# Minibinder mutations against the thioesterase PaaI

A proline in a short helix marks this site on PaaI, the hydroxyphenylacetyl-CoA thioesterase of Pseudomonadota. Beside it runs the edge of a β-strand, which pairs with strand 2 of a 74-residue minibinder.

Target sequence: MSASEADALARRVADTMLSKEGTGPSWGLVIEESREGYARVRMLLRPDMANGHGIVHGGMIFSLADSAFAYACNSRNATTVAAHAAISFLSPAKVGETLIAEAVERSRSGRSGVYAVQVKADDGRTVAEFQGLSREIGGAIV

Starting binder: GRAVYIFERLPKEEALALAERIARENPGMRYALSLEPDGFAILILSGDRETLERYRREIEENFPGAEFEELEAN

Co-folded model of the target and the binder:
Amino acid sequence: MSASEADALARRVADTMLSKEGTGPSWGLVIEESREGYARVRMLLRPDMANGHGIVHGGMIFSLADSAFAYACNSRNATTVAAHAAISFLSPAKVGETLIAEAVERSRSGRSGVYAVQVKADDGRTVAEFQGLSREIGGAIV
Amino acid sequence: GRAVYIFERLPKEEALALAERIARENPGMRYALSLEPDGFAILILSGDRETLERYRREIEENFPGAEFEELEAN
């Protein structure tokens, strides 16, 4: 399979996942780019994601990173789930900001993959660093 | 009832503007987008079927090249 065919498959998989999941629309996810082993996803931070002081819940930041991870690790059309994930929060995020999560494959071994996700605000600030361990479980998405 | 409508082949900037307007006009409506490299987008709308049908008619009227699909219930 050529690189352009692999990237086209990745887009088709991400689009299918987005169309069938409740979470993407619930959070207003925008997939800016999807390629083999890669995804970049944007989310506008809404008031219903924050506490009474406008500070966005860490779980919402985790959810954005986890979604980008999911699109990246499923990009080859082998159904893949999260086996482990960890996040480090580096700065707070506020309502009205747009966060961009960029998921990049770091390595694969057998059915497992390691992905790094960096979450940045639209002013360039690094909000969080995320690492995910993926596990292929059999089957296809498309 | 509730439904999920998918529109493909919308011009990217129009899809972004439309999604923002729909969400603003309908607080219970949710959306997601996928931005394609060729300048088009996929817009997914989730919400009340009657409201979705109004926007479907608008979209088909304004973007005759757009493709539509409703997700089937499982």

Nothing here is measured in the lab: every structure and every effect comes from a model's prediction. Each variant is built on and compared with the current lead, initially the starting binder. All mutations are in the binder.

## A32->Y

With A32->Y, predicted binding is much weaker. This strand 2 alanine nestles against target L18 and P25, and with tyrosine the model finds no reliable binding arrangement. A space that suits a methyl group probably cannot hold an aromatic ring.

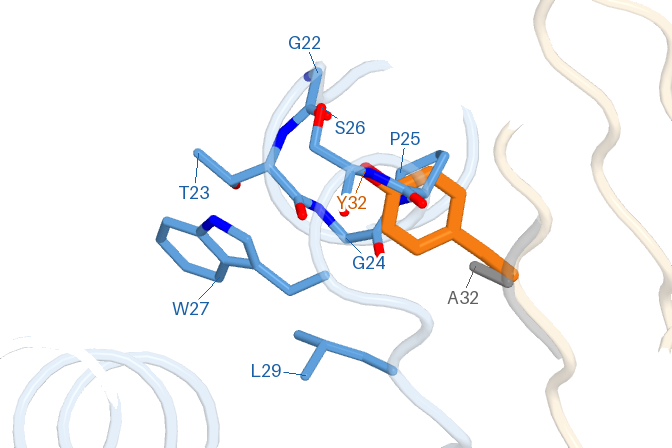
A32->Y is overlaid on the earlier pose near target P25, W27 and L29, with the old side chain gray, the new one orange and target residues blue. These views use one predicted model apiece and draw its polar contacts as dashes; the text counts only contacts that most of the models share.

## L33->E and I42->S

Together, L33->E and I42->S are expected to hurt badly. Binder L33, in strand 2, forms backbone hydrogen bonds with target L29 and I31 and rests against target V30, while binder I42, in strand 3, meets target D15. The variant has no dependable placement. Lost nonpolar packing is a plausible cause, at either position or both.

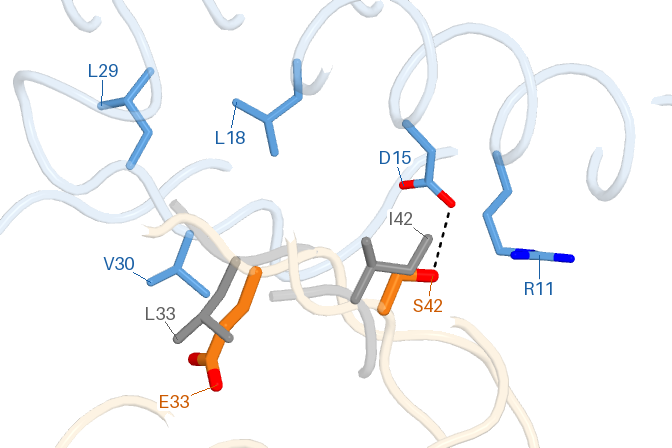
L33->E and I42->S are shown with target D15, L18, L29 and V30.

## S34->Y and L71->Q

The variant carrying S34->Y and L71->Q is less likely to bind, by the model. Binder S34, in strand 2, hydrogen-bonds to target D15, and binder L71, in strand 4, only grazes target S19 and K20. Tyrosine may be too long to keep the serine's bond, but the new geometry is uncertain and the two effects cannot be separated.

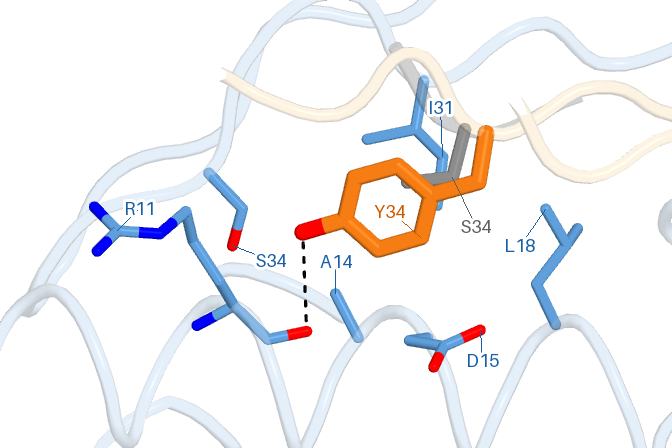
S34->Y appears among target R11, D15, L18 and I31.

## R30->H and F40->R

Combining R30->H with F40->R is expected to give a far weaker binder. In strand 2, binder R30 lies against target P25 and S26 and forms a salt bridge with target D48, though it is also near the like-charged target R46. Binder F40, in strand 3, makes no lasting target contact. The model cannot settle on a complex; histidine may lack the reach, or losing phenylalanine may disturb the binder's fold.

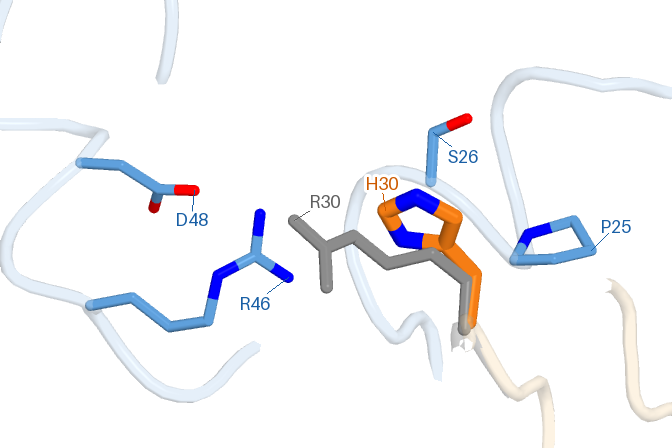
R30->H is superimposed on the earlier pose beside target P25, S26, R46 and D48.

## E20->R and L35->Y

Predicted binding is far weaker with E20->R and L35->Y. Binder E20, in helix 1, has no consistent partner on the target. Binder L35, in strand 2, contacts target V30 and E32 and bonds through its backbone to target I31. With no trustworthy structure for the variant, the contacts cast suspicion on position 35 without proving it responsible.

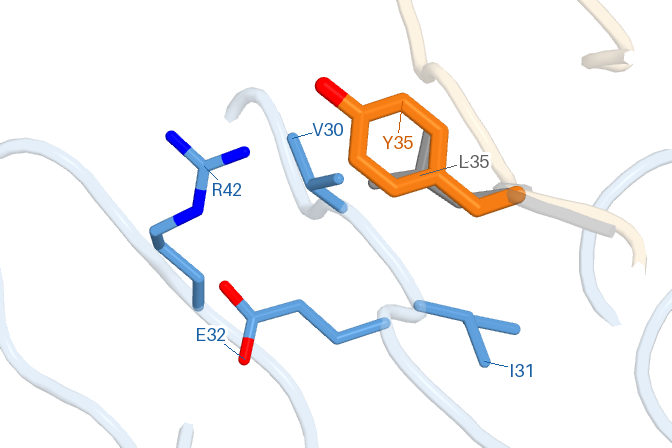
L35->Y is laid onto the earlier pose by target V30, I31, E32 and R42.

## P37->L

P37->L is expected to hurt severely. The proline sits in the loop after strand 2 and touches target R11, whereas the leucine variant cannot be placed with confidence. Proline restricts the backbone, so it may hold this loop in a shape that suits the site.

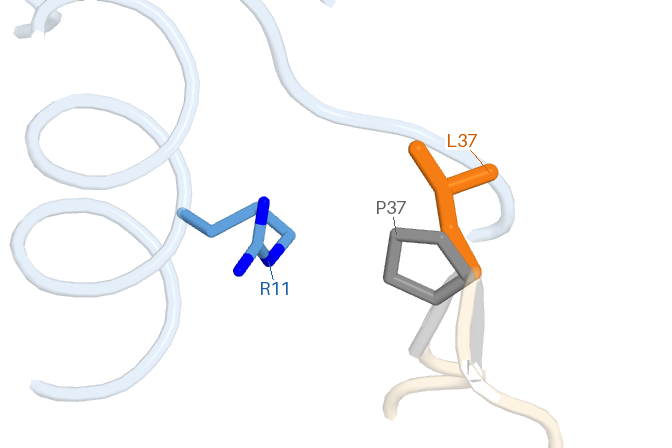
P37->L is overlaid on the earlier pose next to target R11.

## L35->Y

With L35->Y alone, the design is predicted to bind more weakly. Its placement is again unreliable, suggesting that tyrosine fits poorly where leucine meets target V30 and E32. The loss is smaller than with E20->R included, so that mutation may carry a cost of its own. The starting binder remains the current lead.

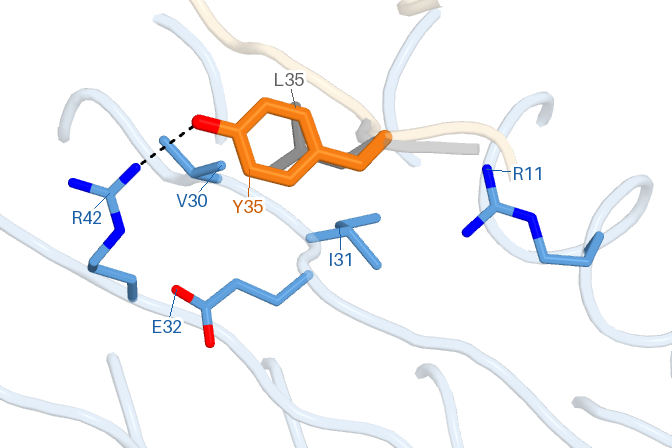
L35->Y is shown near target V30, I31, E32 and R42.

## Y31->W and E36->D

Y31->W and E36->D, both in strand 2, are together expected to help, and the variant becomes the current lead. Tryptophan keeps the backbone hydrogen bond to target P25 and adds packing against target G28 and V30, where glycine plausibly leaves room for a broad ring. Binder E36 lies near the like-charged target D15, while the shorter aspartate just brushes target R11. Either change could contribute. Binder R30 also loses its salt bridge to target D48 and its proximity to target R46.

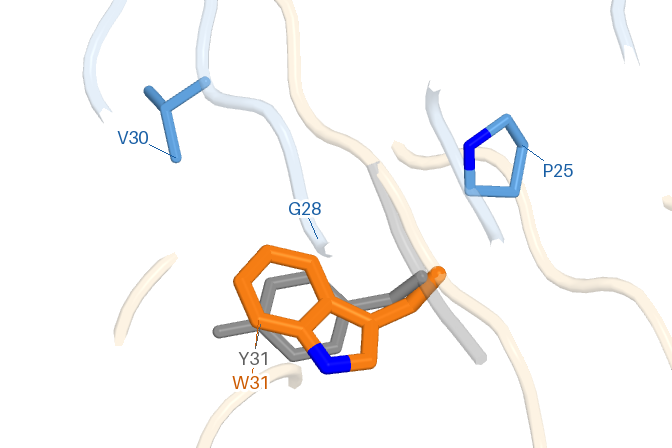
Y31->W is drawn with target P25, G28 and V30.

## L33->I

The L33->I variant is predicted to bind more tightly and takes over as the current lead. The contacts do not explain why: both residues bond to the backbone of target L29 and I31 and lean on target V30. Isoleucine's preference for β-strands may steady the pairing.

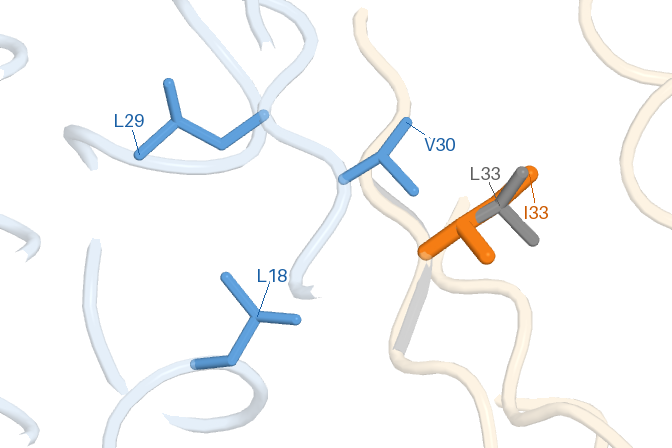
L33->I appears beside target L18, L29 and V30.

## I42->F

I42->F leaves predicted binding about the same and is not adopted here. Phenylalanine keeps the contact with target D15 and reaches target S19, which binder L71 now also lies against. There seems to be room for a ring, though the added contact brings no clear benefit.

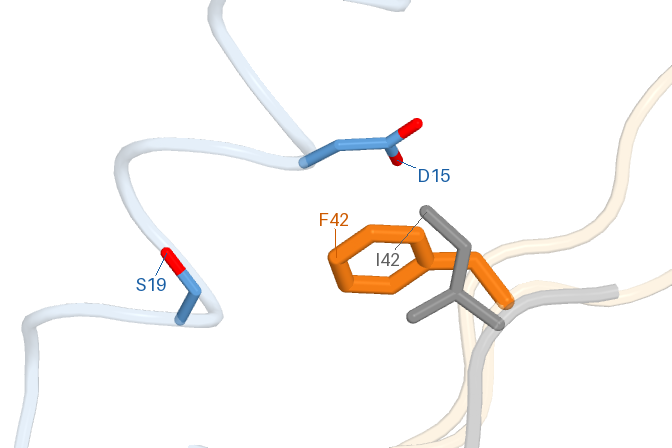
I42->F is shown with target D15 and S19.

## W31->Q

By the model, W31->Q makes the design much less likely to bind. Tryptophan covers target G28 and V30 and bonds to the backbone of target P25, while glutamine yields no convincing complex. A flexible polar side chain probably cannot replace that flat packing surface.

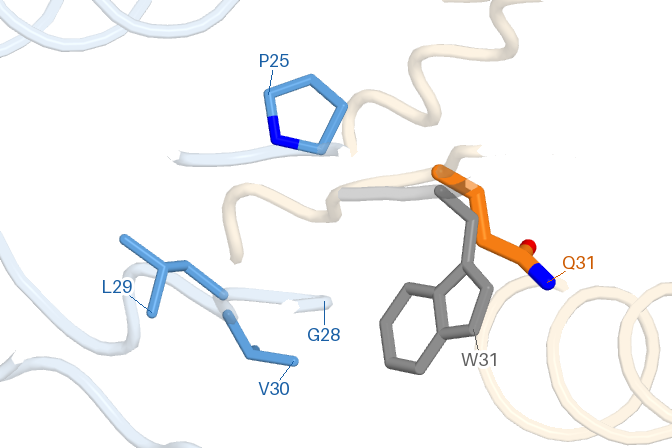
W31->Q is drawn near target P25, G28, L29 and V30.

## I42->D

A weaker binder is expected from I42->D. Packing against target D15 gives way to a close approach of two negative charges, and binder D36 now sits near that aspartate too. Repulsion and lost packing are likely causes, apparently outweighing a new contact between binder L71 and target S19.

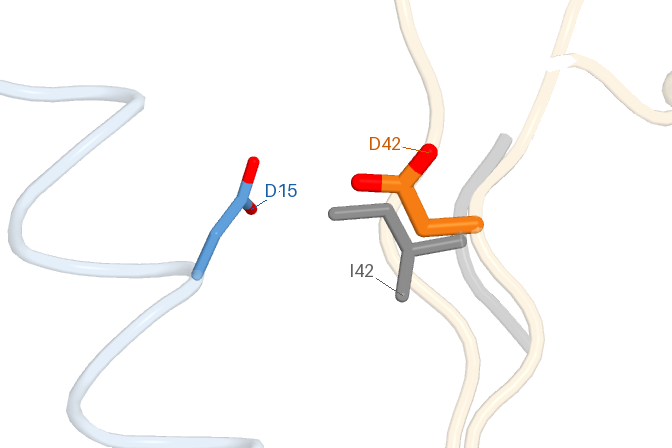
I42->D appears next to target D15.

## I6->S

Predicted binding is stronger with I6->S, which joins the current lead. By this stage the strand 1 isoleucine only skims target S19, and serine makes no persistent target contact. Binder L71, however, now settles against target S19. The smaller residue may let the sheet sit more comfortably, although the contacts give no firm explanation.

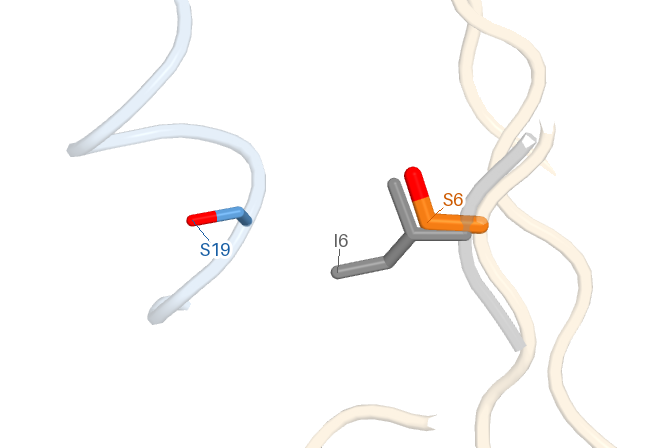
I6->S is shown with target S19.

## I42->F and L71->H

Pairing I42->F with L71->H is expected to give a stronger binder, and both are carried forward. Binder position 42 still rests on target D15 and position 71 on target S19. Binder E8 and D36 come near the like-charged target D15, so the contacts do not account for the gain. The earlier neutral result for I42->F points to histidine or the combination, but that comparison predates I6->S.

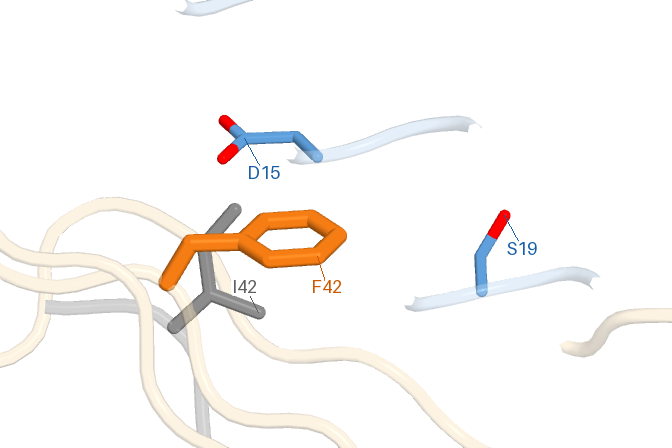
I42->F is drawn beside target D15 and S19.

## A32->L and I33->V

With A32->L and I33->V, the design is predicted to bind far more weakly. Binder A32 fits against target L18 and P25, and binder I33 pairs with the target strand and touches target V30; the variant has no well-defined placement. Crowding at position 32 would agree with A32->Y, though valine's smaller surface may also matter.

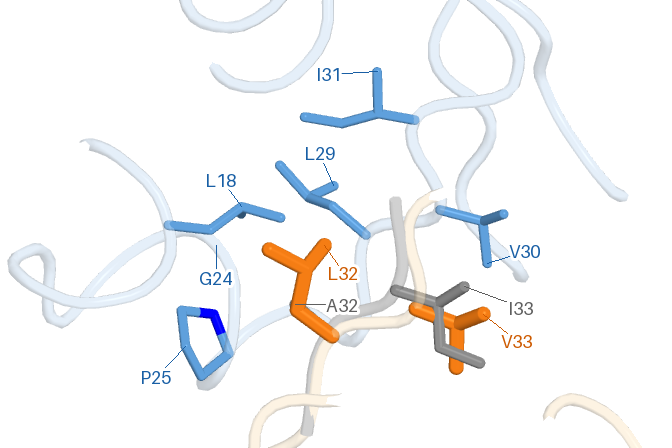
A32->L and I33->V are overlaid on the earlier pose among target L18, P25, L29, V30 and I31.

## F42->Y

F42->Y makes little difference to predicted binding, so the current lead keeps phenylalanine. Tyrosine touches target S19 as well as D15, and binder N74 gains hydrogen bonds to the backbone of target K20 and E21. The hydroxyl appears to be tolerated without offering an advantage.

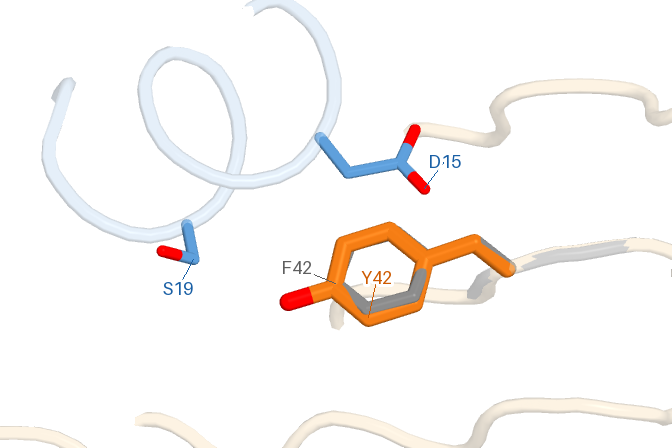
F42->Y appears with target D15 and S19.

## W31->Y

The reversion W31->Y is expected to hurt and is not kept. The backbone bond to target P25 survives, but packing on target G28 and V30 disappears, while binder N74 gains a bond to the backbone of target E21. Because binder D36 stays in place, this variant isolates a benefit of tryptophan, probably from its larger ring system.

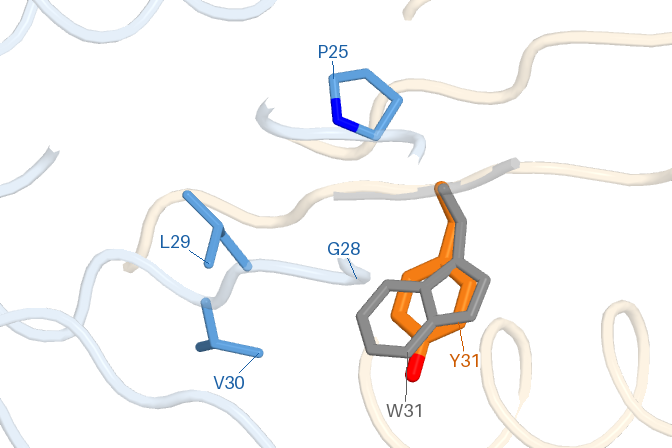
W31->Y is shown near target P25, G28, L29 and V30.

## The design with I6->S, Y31->W, L33->I, E36->D, I42->F and L71->H

The best design overall carries these six mutations. It is predicted to bind much more tightly than the starting binder, and its interface is modelled with confidence.

Final sequence: GRAVYSFERLPKEEALALAERIARENPGMRWAISLDPDGFAFLILSGDRETLERYRREIEENFPGAEFEEHEAN

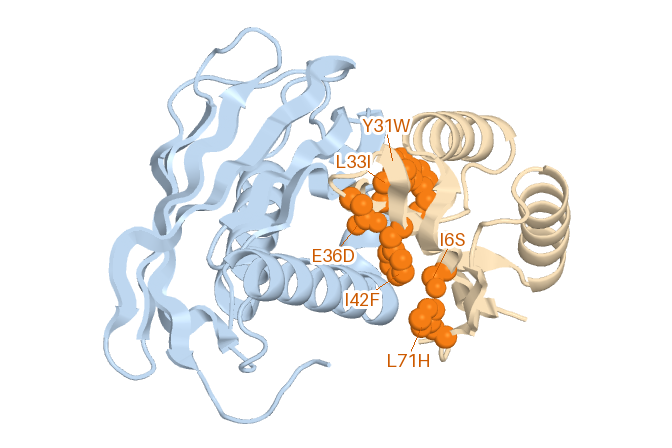
The whole final complex shows the target in pale blue and the binder in pale orange, with side chains that differ from the start as orange spheres.

## What this target wants from a binder

The predictions favor an interface carried by binder strand 2, whose backbone bonds to target P25, L29 and I31. Along that strand they prefer tryptophan at 31, isoleucine at 33 and leucine at 35, which gather around target V30 together with binder L16. They also favor a small alanine at 32 and proline in the loop at 37. Binder R30 and S34 hydrogen-bond to target S26 and D15 respectively and look worth keeping, though neither is mutated alone.

Facing target D15, L18 and S19, the model accepts isoleucine or an aromatic ring at binder position 42, alongside the unchanged binder I44. It favors serine at 6, and histidine at 71 in combination with phenylalanine at 42.

The predictions argue against bulk at binder position 32, glutamine or tyrosine at 31, tyrosine at 35, leucine at 37 and a negative charge at 42. Glutamate at 33 and tyrosine at 34 are also suspect, on the evidence of paired mutations only.